Binder design against an MmcQ/YjbR family protein from Stomatobaculum longum

A loop tryptophan is the landmark of this site on the target, an MmcQ/YjbR family DNA-binding protein from Stomatobaculum longum. A second tryptophan and a histidine share the surface with it. All structures and binding effects described here come from computation, not experiment.

Target sequence: MTRQELFVLAQQKYGTAPEYPWQDDNAVLRRKDNEKWYAVVLKVAASKLGLTETGEIELLNVKCDPVLLASLRTQAGYFPAYHMNKEKWLSVCLGAPALDAAIADLLALSYELTGPKKRG

Starting 70-residue minibinder: QQQQQQQQEEEEEEYEELTKMIQQLLKTNPELKRELKEAQRQRKPMTLTIGGKTLQIMYADEDDFFIPIN

Folding the sequences together gives this model.
């Protein structure tokens, strides 16, 4: 899933477009109803992920429940969330088609988790 | 592998240290907390100098920050 494919999906499902508060490649997706962030797209140097590759890797940060987050963050293509709270957010690599279904599911989960609370 | 784990641990430690410092600053400066909430409403980061670093941070959620550290 690429950055652009992710933004098309978010537009189709939630009617939201990316925002760029730092006026760089850091992109934020917010819910329209409560303005909470449900996704962040960012680039990190591959070396910061401990990889021997050169260049940058695109990551998607999503809010995730603690049990799923703990399970996924040790698997290939997943990381503790970069630049964000690692107990609430998860990073997943963009650009790999094998993760498309997982990314769609994680995006939907993050959207639900950031929704308005009814009762506790 | 060991280099990957060490790089991730360094980012985690730096993020946690900065977050604790920012949280303490906001506890003792309610006006600064209000400014940070307003910056988030205006969809722009707030610049802070803390721990010898100049940071452009935003609230991502209550008590959670996005801190782009390079």
């Amino acid at each position: 899933m690429t950055r652009q494919e992710l933004f098309v999906l978010a537009q189709q499902k939630y009617g939201t477009a990316p925002e760029y508060p730092w006026q760089d490649d850091n992109a934020v997706l917010r819910r329209k109803d409560n303005e909470k962030w449900y996704a962040v797209v960012l680039k990190v140097a591959a070396s910061k992920l401990g990889l021997t590759e050169t260049g940058e890797i695109e990551l998607l940060n999503v809010k995730c429940d603690p049990v799923l987050l703990a399970s996924l963050r040790t698997q290939a293509g997943y990381f503790p969330a970069y630049h964000m709270n690692k107990e609430k957010w998860l990073s997943v690599c963009l650009g790999a088609p094998a993760l498309d279904a997982a990314i769609a599911d994680l995006l939907a989960l993050s959207y639900e988790l950031t929704g308005p609370k009814k009762r506790g | 592998q060991q280099q990957q784990q060490q790089q991730q641990e360094e980012e985690e430690e730096e993020y946690e240290e900065l977050t604790k410092m920012i949280q303490q600053l906001l506890k003792t400066n309610p006006e600064l907390k209000r400014e940070l909430k307003e910056a988030q409403r205006q969809r722009k980061p707030m610049t802070l100098t803390i721990g010898g670093k100049t940071l452009q941070i935003m609230y991502a959620d209550e008590d959670d920050f996005f801190i782009p550290i390079n």

Initially, binder Pro45, Met58 and Phe66 rest against that landmark, target Trp22, and the latter two also reach target Trp37. The binder's first helix lays Glu11 and Tyr15 along the target loop from Tyr82 to Lys86. Each design mutates the baseline, meaning the best binder so far.

The first design examines Pro45Ala, and predicted binding is diminished by it. This binder loop proline lies against target Pro21 and Trp22, whereas alanine keeps only the tryptophan. The ring probably supplies both nonpolar surface and loop stiffness, so the baseline retains it.

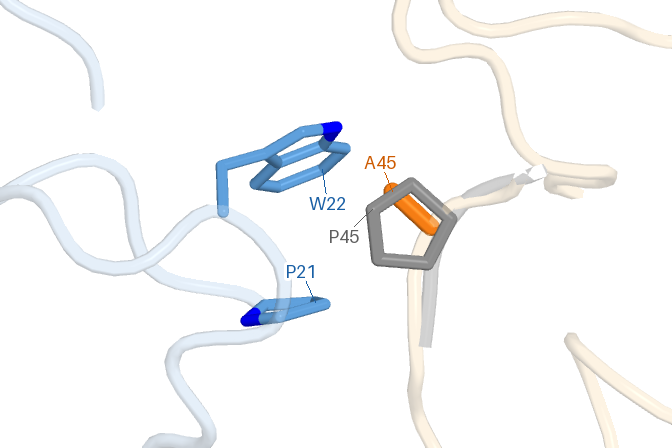
Pro45Ala beside target Pro21 and Trp22, with the old side chain gray, the new one orange and target residues blue. Only one of the repeated predictions is pictured each time, with dashes for its possible hydrogen bonds; only those that persist from model to model count as bonds in the text.

Pro68His, in the binder's tail, underperforms the baseline in the prediction. Histidine preserves the contact with target Trp22 and adds a hydrogen bond to target Asp24. However, binder Glu11 loses its salt bridge to target Lys86 and its bond to the target His83 backbone, which may outweigh the local gain.

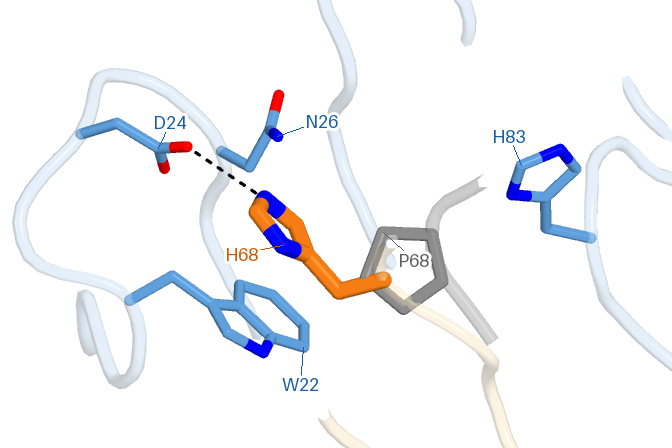
Pro68His with target Trp22, Asp24, Asn26 and His83.

Arg43Ser is likely an improvement. The binder's loop arginine forms salt bridges with target Glu19 and Glu35 but also sits near the positive target Arg30. Serine simply hydrogen bonds to Glu19, while binder Gln40, Arg41 and Ala60 gain bonds to target Glu35, Arg30 and Trp37, respectively. Removing bulk and charge repulsion plausibly lets the backbones settle together. This design becomes the baseline.

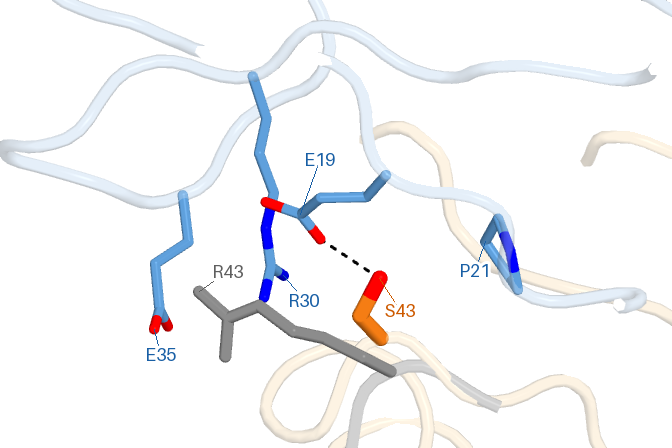
Arg43Ser with target Glu19, Pro21, Arg30 and Glu35.

With Pro68His on the new baseline, the binder's modelled hold is weaker. The proline here only grazes target Trp22 and His83, while histidine leans on Trp22 and bonds to target Asp24. Binder Glu11 again loses the same links, suggesting that the tail influences how the first helix sits.

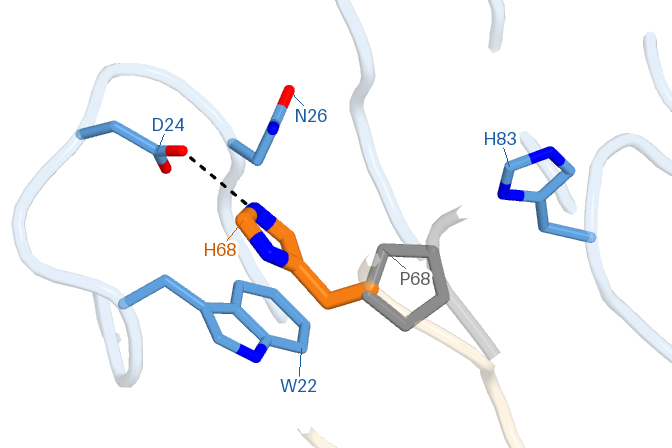
Pro68His on the Ser43 baseline, with target Trp22, Asp24, Asn26 and His83.

Given Gln3Ser, expected binding is essentially unaltered. Either side chain merely brushes target Gly50 from the binder's N-terminal loop, so shortening it sacrifices little. The mutation is not kept.

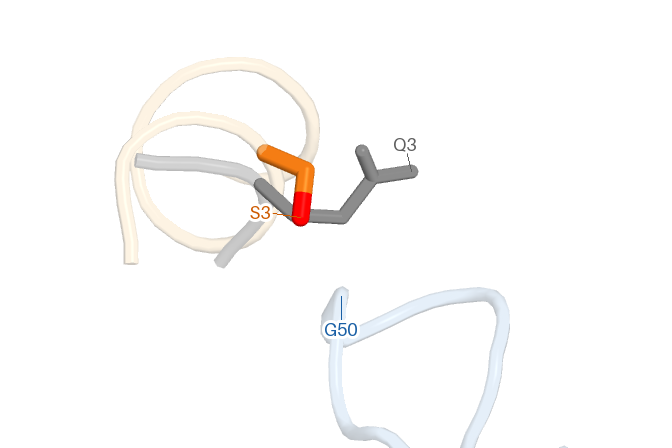
Gln3Ser near target Gly50.

Next comes Ala60Tyr+Ile67Thr, and predicted binding is greatly diminished. In the baseline, Ala60 on the binder's second strand nestles against target Trp37 and pairs with its backbone, while Ile67 in the tail pairs with the target His83 backbone. The variant has no reliable pose, so its contacts are unknown. Tyrosine may be too bulky, but the two mutations cannot be separated.

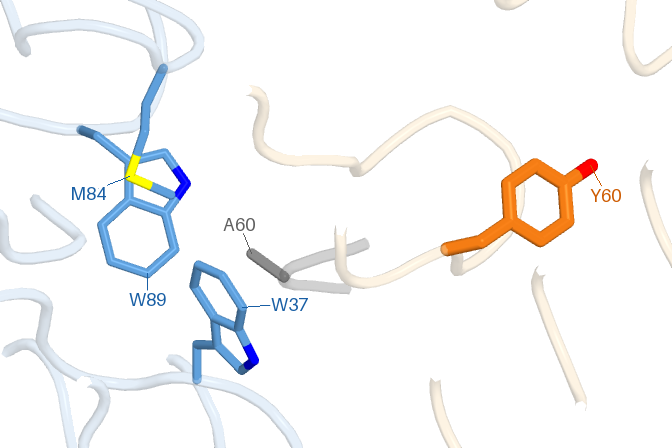
Ala60Tyr, laid onto the earlier design's pose, with target Trp37, Met84 and Trp89.

Met58Ile+Ile67His falls far below the baseline in predicted binding. At binder strand position 58, isoleucine keeps target Trp22 and Trp37 but loses Pro21, perhaps because it is shorter and branched. Binder His67 loses the backbone pairing with target His83. Either change could account for the drop.

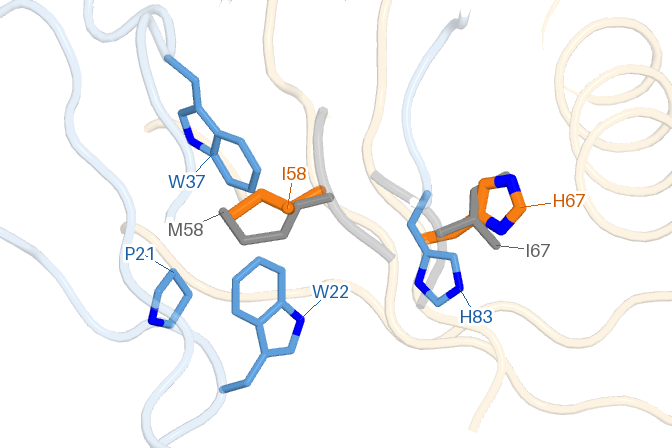
Met58Ile+Ile67His with target Pro21, Trp22, Trp37 and His83.

Gln8Ala+Met58Tyr is likely a large setback. Alanine in the binder's first helix gives up glutamine's contact with target Pro80. Tyrosine touches both target tryptophans and hydrogen bonds to Trp22, but misses Pro21, and binder Glu11 slips from target Tyr82 and His83. A rigid ring may fit less well than flexible methionine, though neither mutation is isolated.

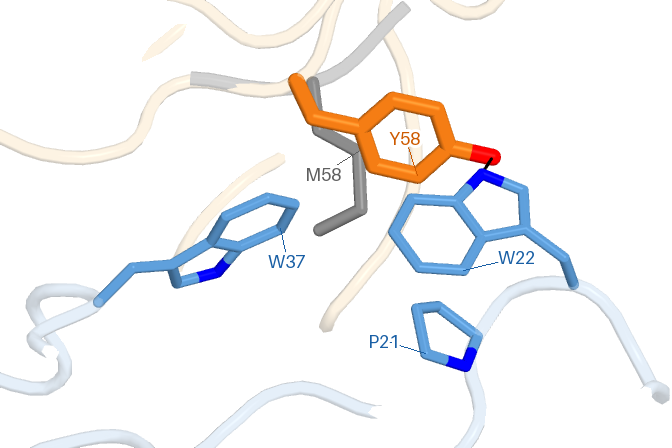
Met58Tyr with target Pro21, Trp22 and Trp37.

In the Gln8Ile variant, the binder's computed hold is about the same. Isoleucine keeps target Pro80 and adds Phe79, a sensible nonpolar match, while binder Gln4 loses target Leu51. These changes may cancel, and the baseline stands.

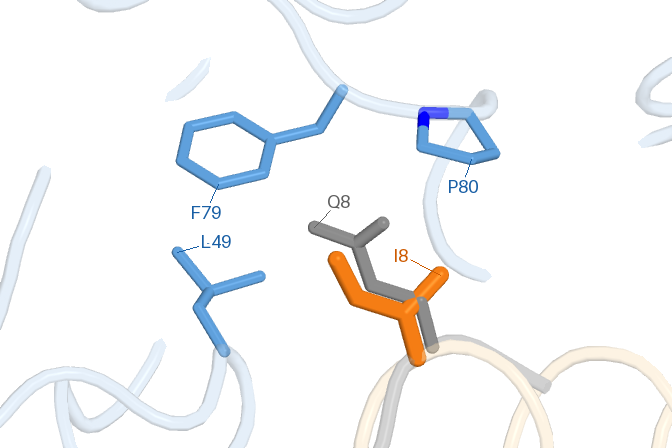
Gln8Ile with target Leu49, Phe79 and Pro80.

Given Arg41Ile, binding is expected to stay much as it is. This residue in the binder's second helix bonds to target Arg30 through its backbone, which isoleucine does equally well. That probably explains why the side chain matters little, and arginine stays.

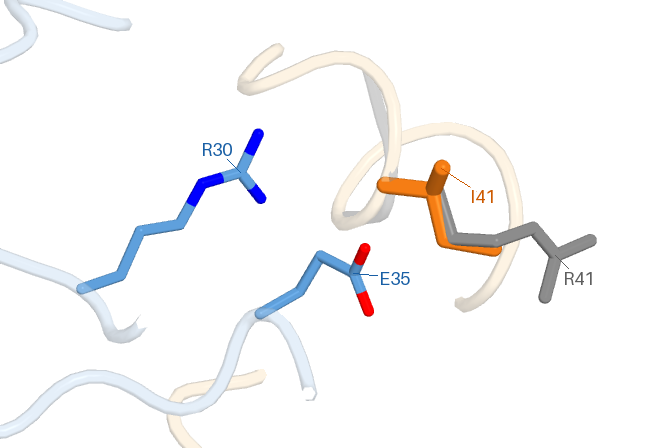
Arg41Ile with target Arg30 and Glu35.

The next design examines Gln8Leu, and predicted binding is largely unaffected. Leucine trades target Pro80 for Leu49 and Phe79, and binder Gln4 again loses target Leu51. As with isoleucine, a nonpolar side chain seems tolerated here without being rewarded.

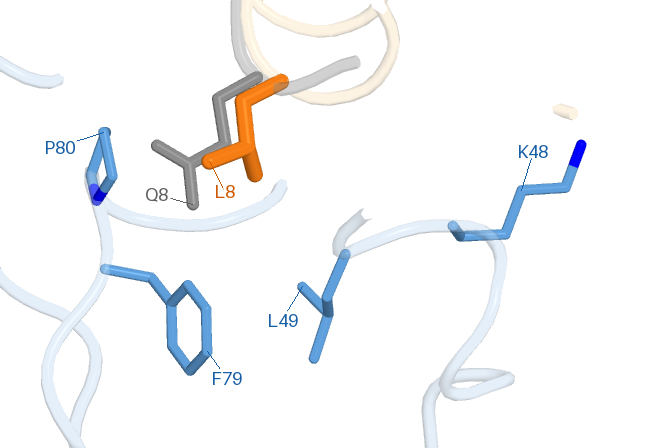
Gln8Leu with target Lys48, Leu49, Phe79 and Pro80.

Glu12Asn roughly matches the baseline in the model. Both residues lie against target Lys86 from the binder's first helix. The salt bridge to that lysine comes from binder Glu11, so the charge at position 12 appears dispensable. The baseline is unchanged.

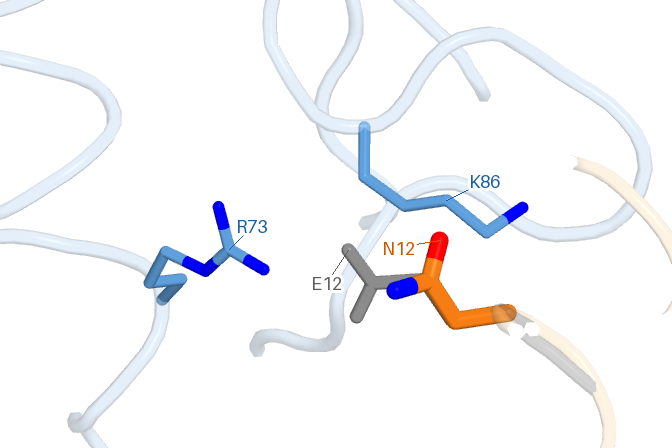
Glu12Asn with target Arg73 and Lys86.

Gln5Ser+Gln40His is likely a step forward. In the binder's second helix, histidine keeps glutamine's hydrogen bonds to target Arg30 and the Glu35 backbone, and also lies against Glu35. Binder Ser5 skims target Lys48 through Gly50, where glutamine had no steady contact. Binder Gln8 gains target Leu49 and Ala60 gains target Trp89, although some N-terminal contacts go. Credit cannot be divided, and both mutations enter the baseline.

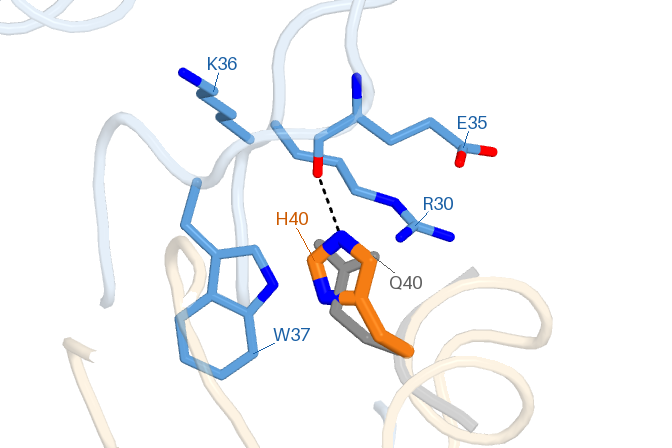
Gln40His with target Arg30, Glu35, Lys36 and Trp37.

In the Glu12Pro+Ile69Gln variant, the predicted hold is far weaker. Binder Pro12 still touches target Lys86, but Gln69 in the tail loses the backbone bond to target His83, and binder Glu11 loses its links to both. Since asparagine is tolerated at position 12, helix distortion by proline is a likelier cause than lost charge, though the tail mutation may contribute.

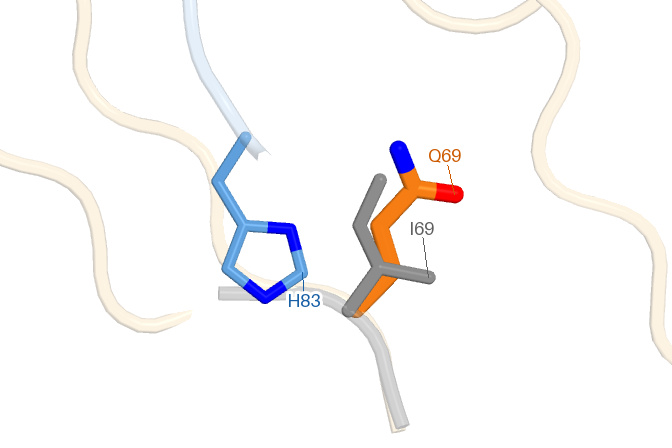
Ile69Gln beside target His83.

Given Tyr59Leu+Phe66Leu, the model expects much poorer binding. Binder position 59 hardly meets target Trp37 either way. On the binder's third strand, Phe66 spans target Trp22, Trp37, Leu42, His83 and Met84; leucine loses His83, and binder Glu11 swings from target Lys86 to Lys48. An underfilled aromatic pocket is a plausible cause, unproven in a paired mutation.

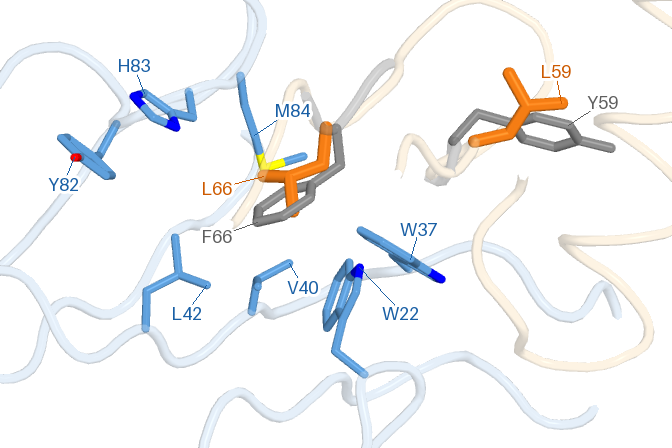
Tyr59Leu+Phe66Leu with target Trp22, Trp37, Val40, Leu42, Tyr82, His83 and Met84.

Ala60Leu is examined next, and computed binding is about unaffected. Leucine still touches target Trp37 but loses the backbone pairing and the contact with target Trp89. New contacts, from binder His40 to Trp37 and binder Asp64 to target Asn85, may compensate. Alanine stays.

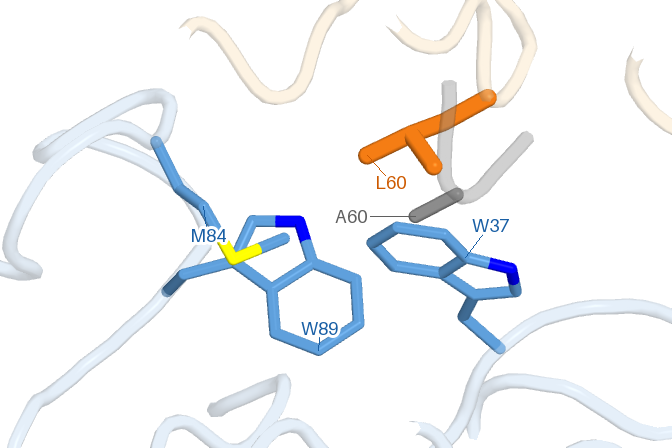
Ala60Leu with target Trp37, Met84 and Trp89.

Tyr59Glu outperforms the baseline in the prediction. Neither side chain on this binder strand does more than graze target Trp37. Elsewhere, binder Asp64 exchanges a salt bridge with target Lys88 for contact with Trp89, and binder Phe66 loses target Leu42. These contacts do not explain the gain. Glu59 joins the baseline.

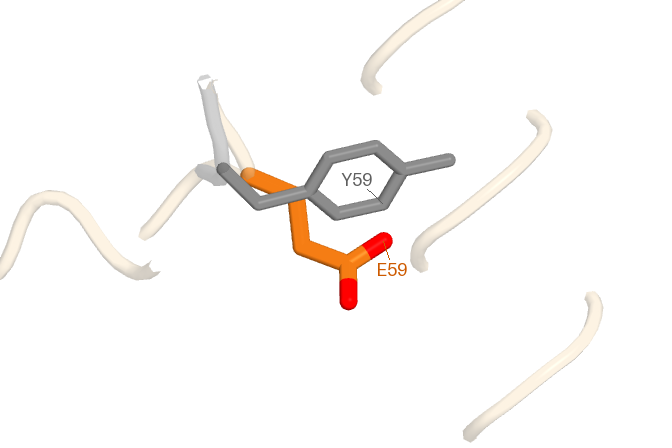
Tyr59Glu, with no target residue close enough to be drawn.

Met58Tyr+Ile67Leu is likely a major setback. Binder Tyr58 keeps target Pro21, Trp22 and Trp37 and adds hydrogen bonds, yet binder Pro45 loses Pro21 and Trp22, as though displaced by the ring. Binder Leu67 retains backbone pairing with target His83 but drops a further bond to it, and binder Glu11 loses its salt bridge to target Lys86. Neither mutation can be blamed alone, and neither is kept.

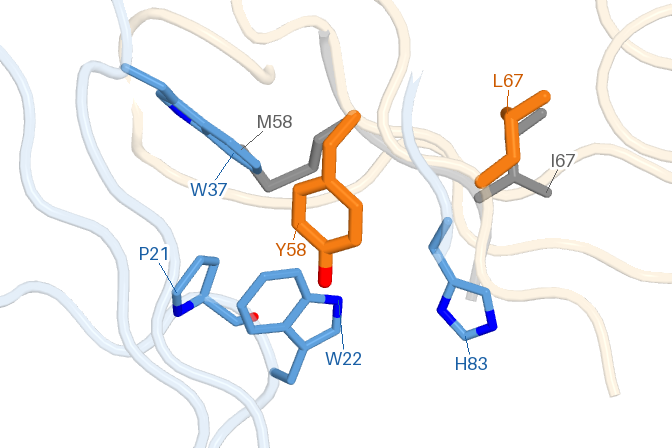
Met58Tyr+Ile67Leu with target Pro21, Trp22, Trp37 and His83.

The best design overall carries Gln5Ser+Gln40His+Arg43Ser+Tyr59Glu. Its predicted binding is far better than that of the starting binder, and its interface is modelled with confidence.

Final sequence: QQQQSQQQEEEEEEYEELTKMIQQLLKTNPELKRELKEAHRQSKPMTLTIGGKTLQIMEADEDDFFIPIN

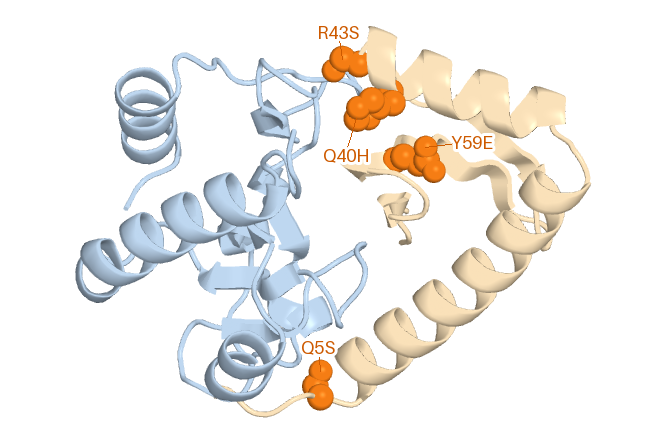
The final complex, with the target pale blue, the binder pale orange and side chains that differ from the start as orange spheres.

The predictions favor a nonpolar center over target Pro21, Trp22 and Trp37: proline at binder position 45, flexible methionine at 58 and phenylalanine at 66. Alanine at 60 allows backbone pairing with target Trp37, and leucine gains nothing there. Isoleucine at 67 supports pairing with target His83. The evidence for 58, 66 and 67 comes only from paired mutations.

Along target Tyr82 through Lys86, the predictions favor an intact helix presenting acidic Glu11 and aromatic Tyr15, neither of which is tested by mutation. Near target Glu19, Arg30 and Glu35, they favor a small polar residue at binder position 43, with His40 and the backbone of 41 supplying hydrogen bonds. Ser5 accompanies His40, and glutamate is preferred to tyrosine at 59 for unclear reasons. Binder positions 3, 8, 12 and 41 tolerate the single mutations tried.

The model argues against arginine at binder position 43, alanine at 45 and histidine at 68, and less directly against proline at 12 and tyrosine at 58 or 60. Every design that breaks binder Glu11's links to target His83 or Lys86 has weaker predicted binding, even when it gains hydrogen bonds elsewhere.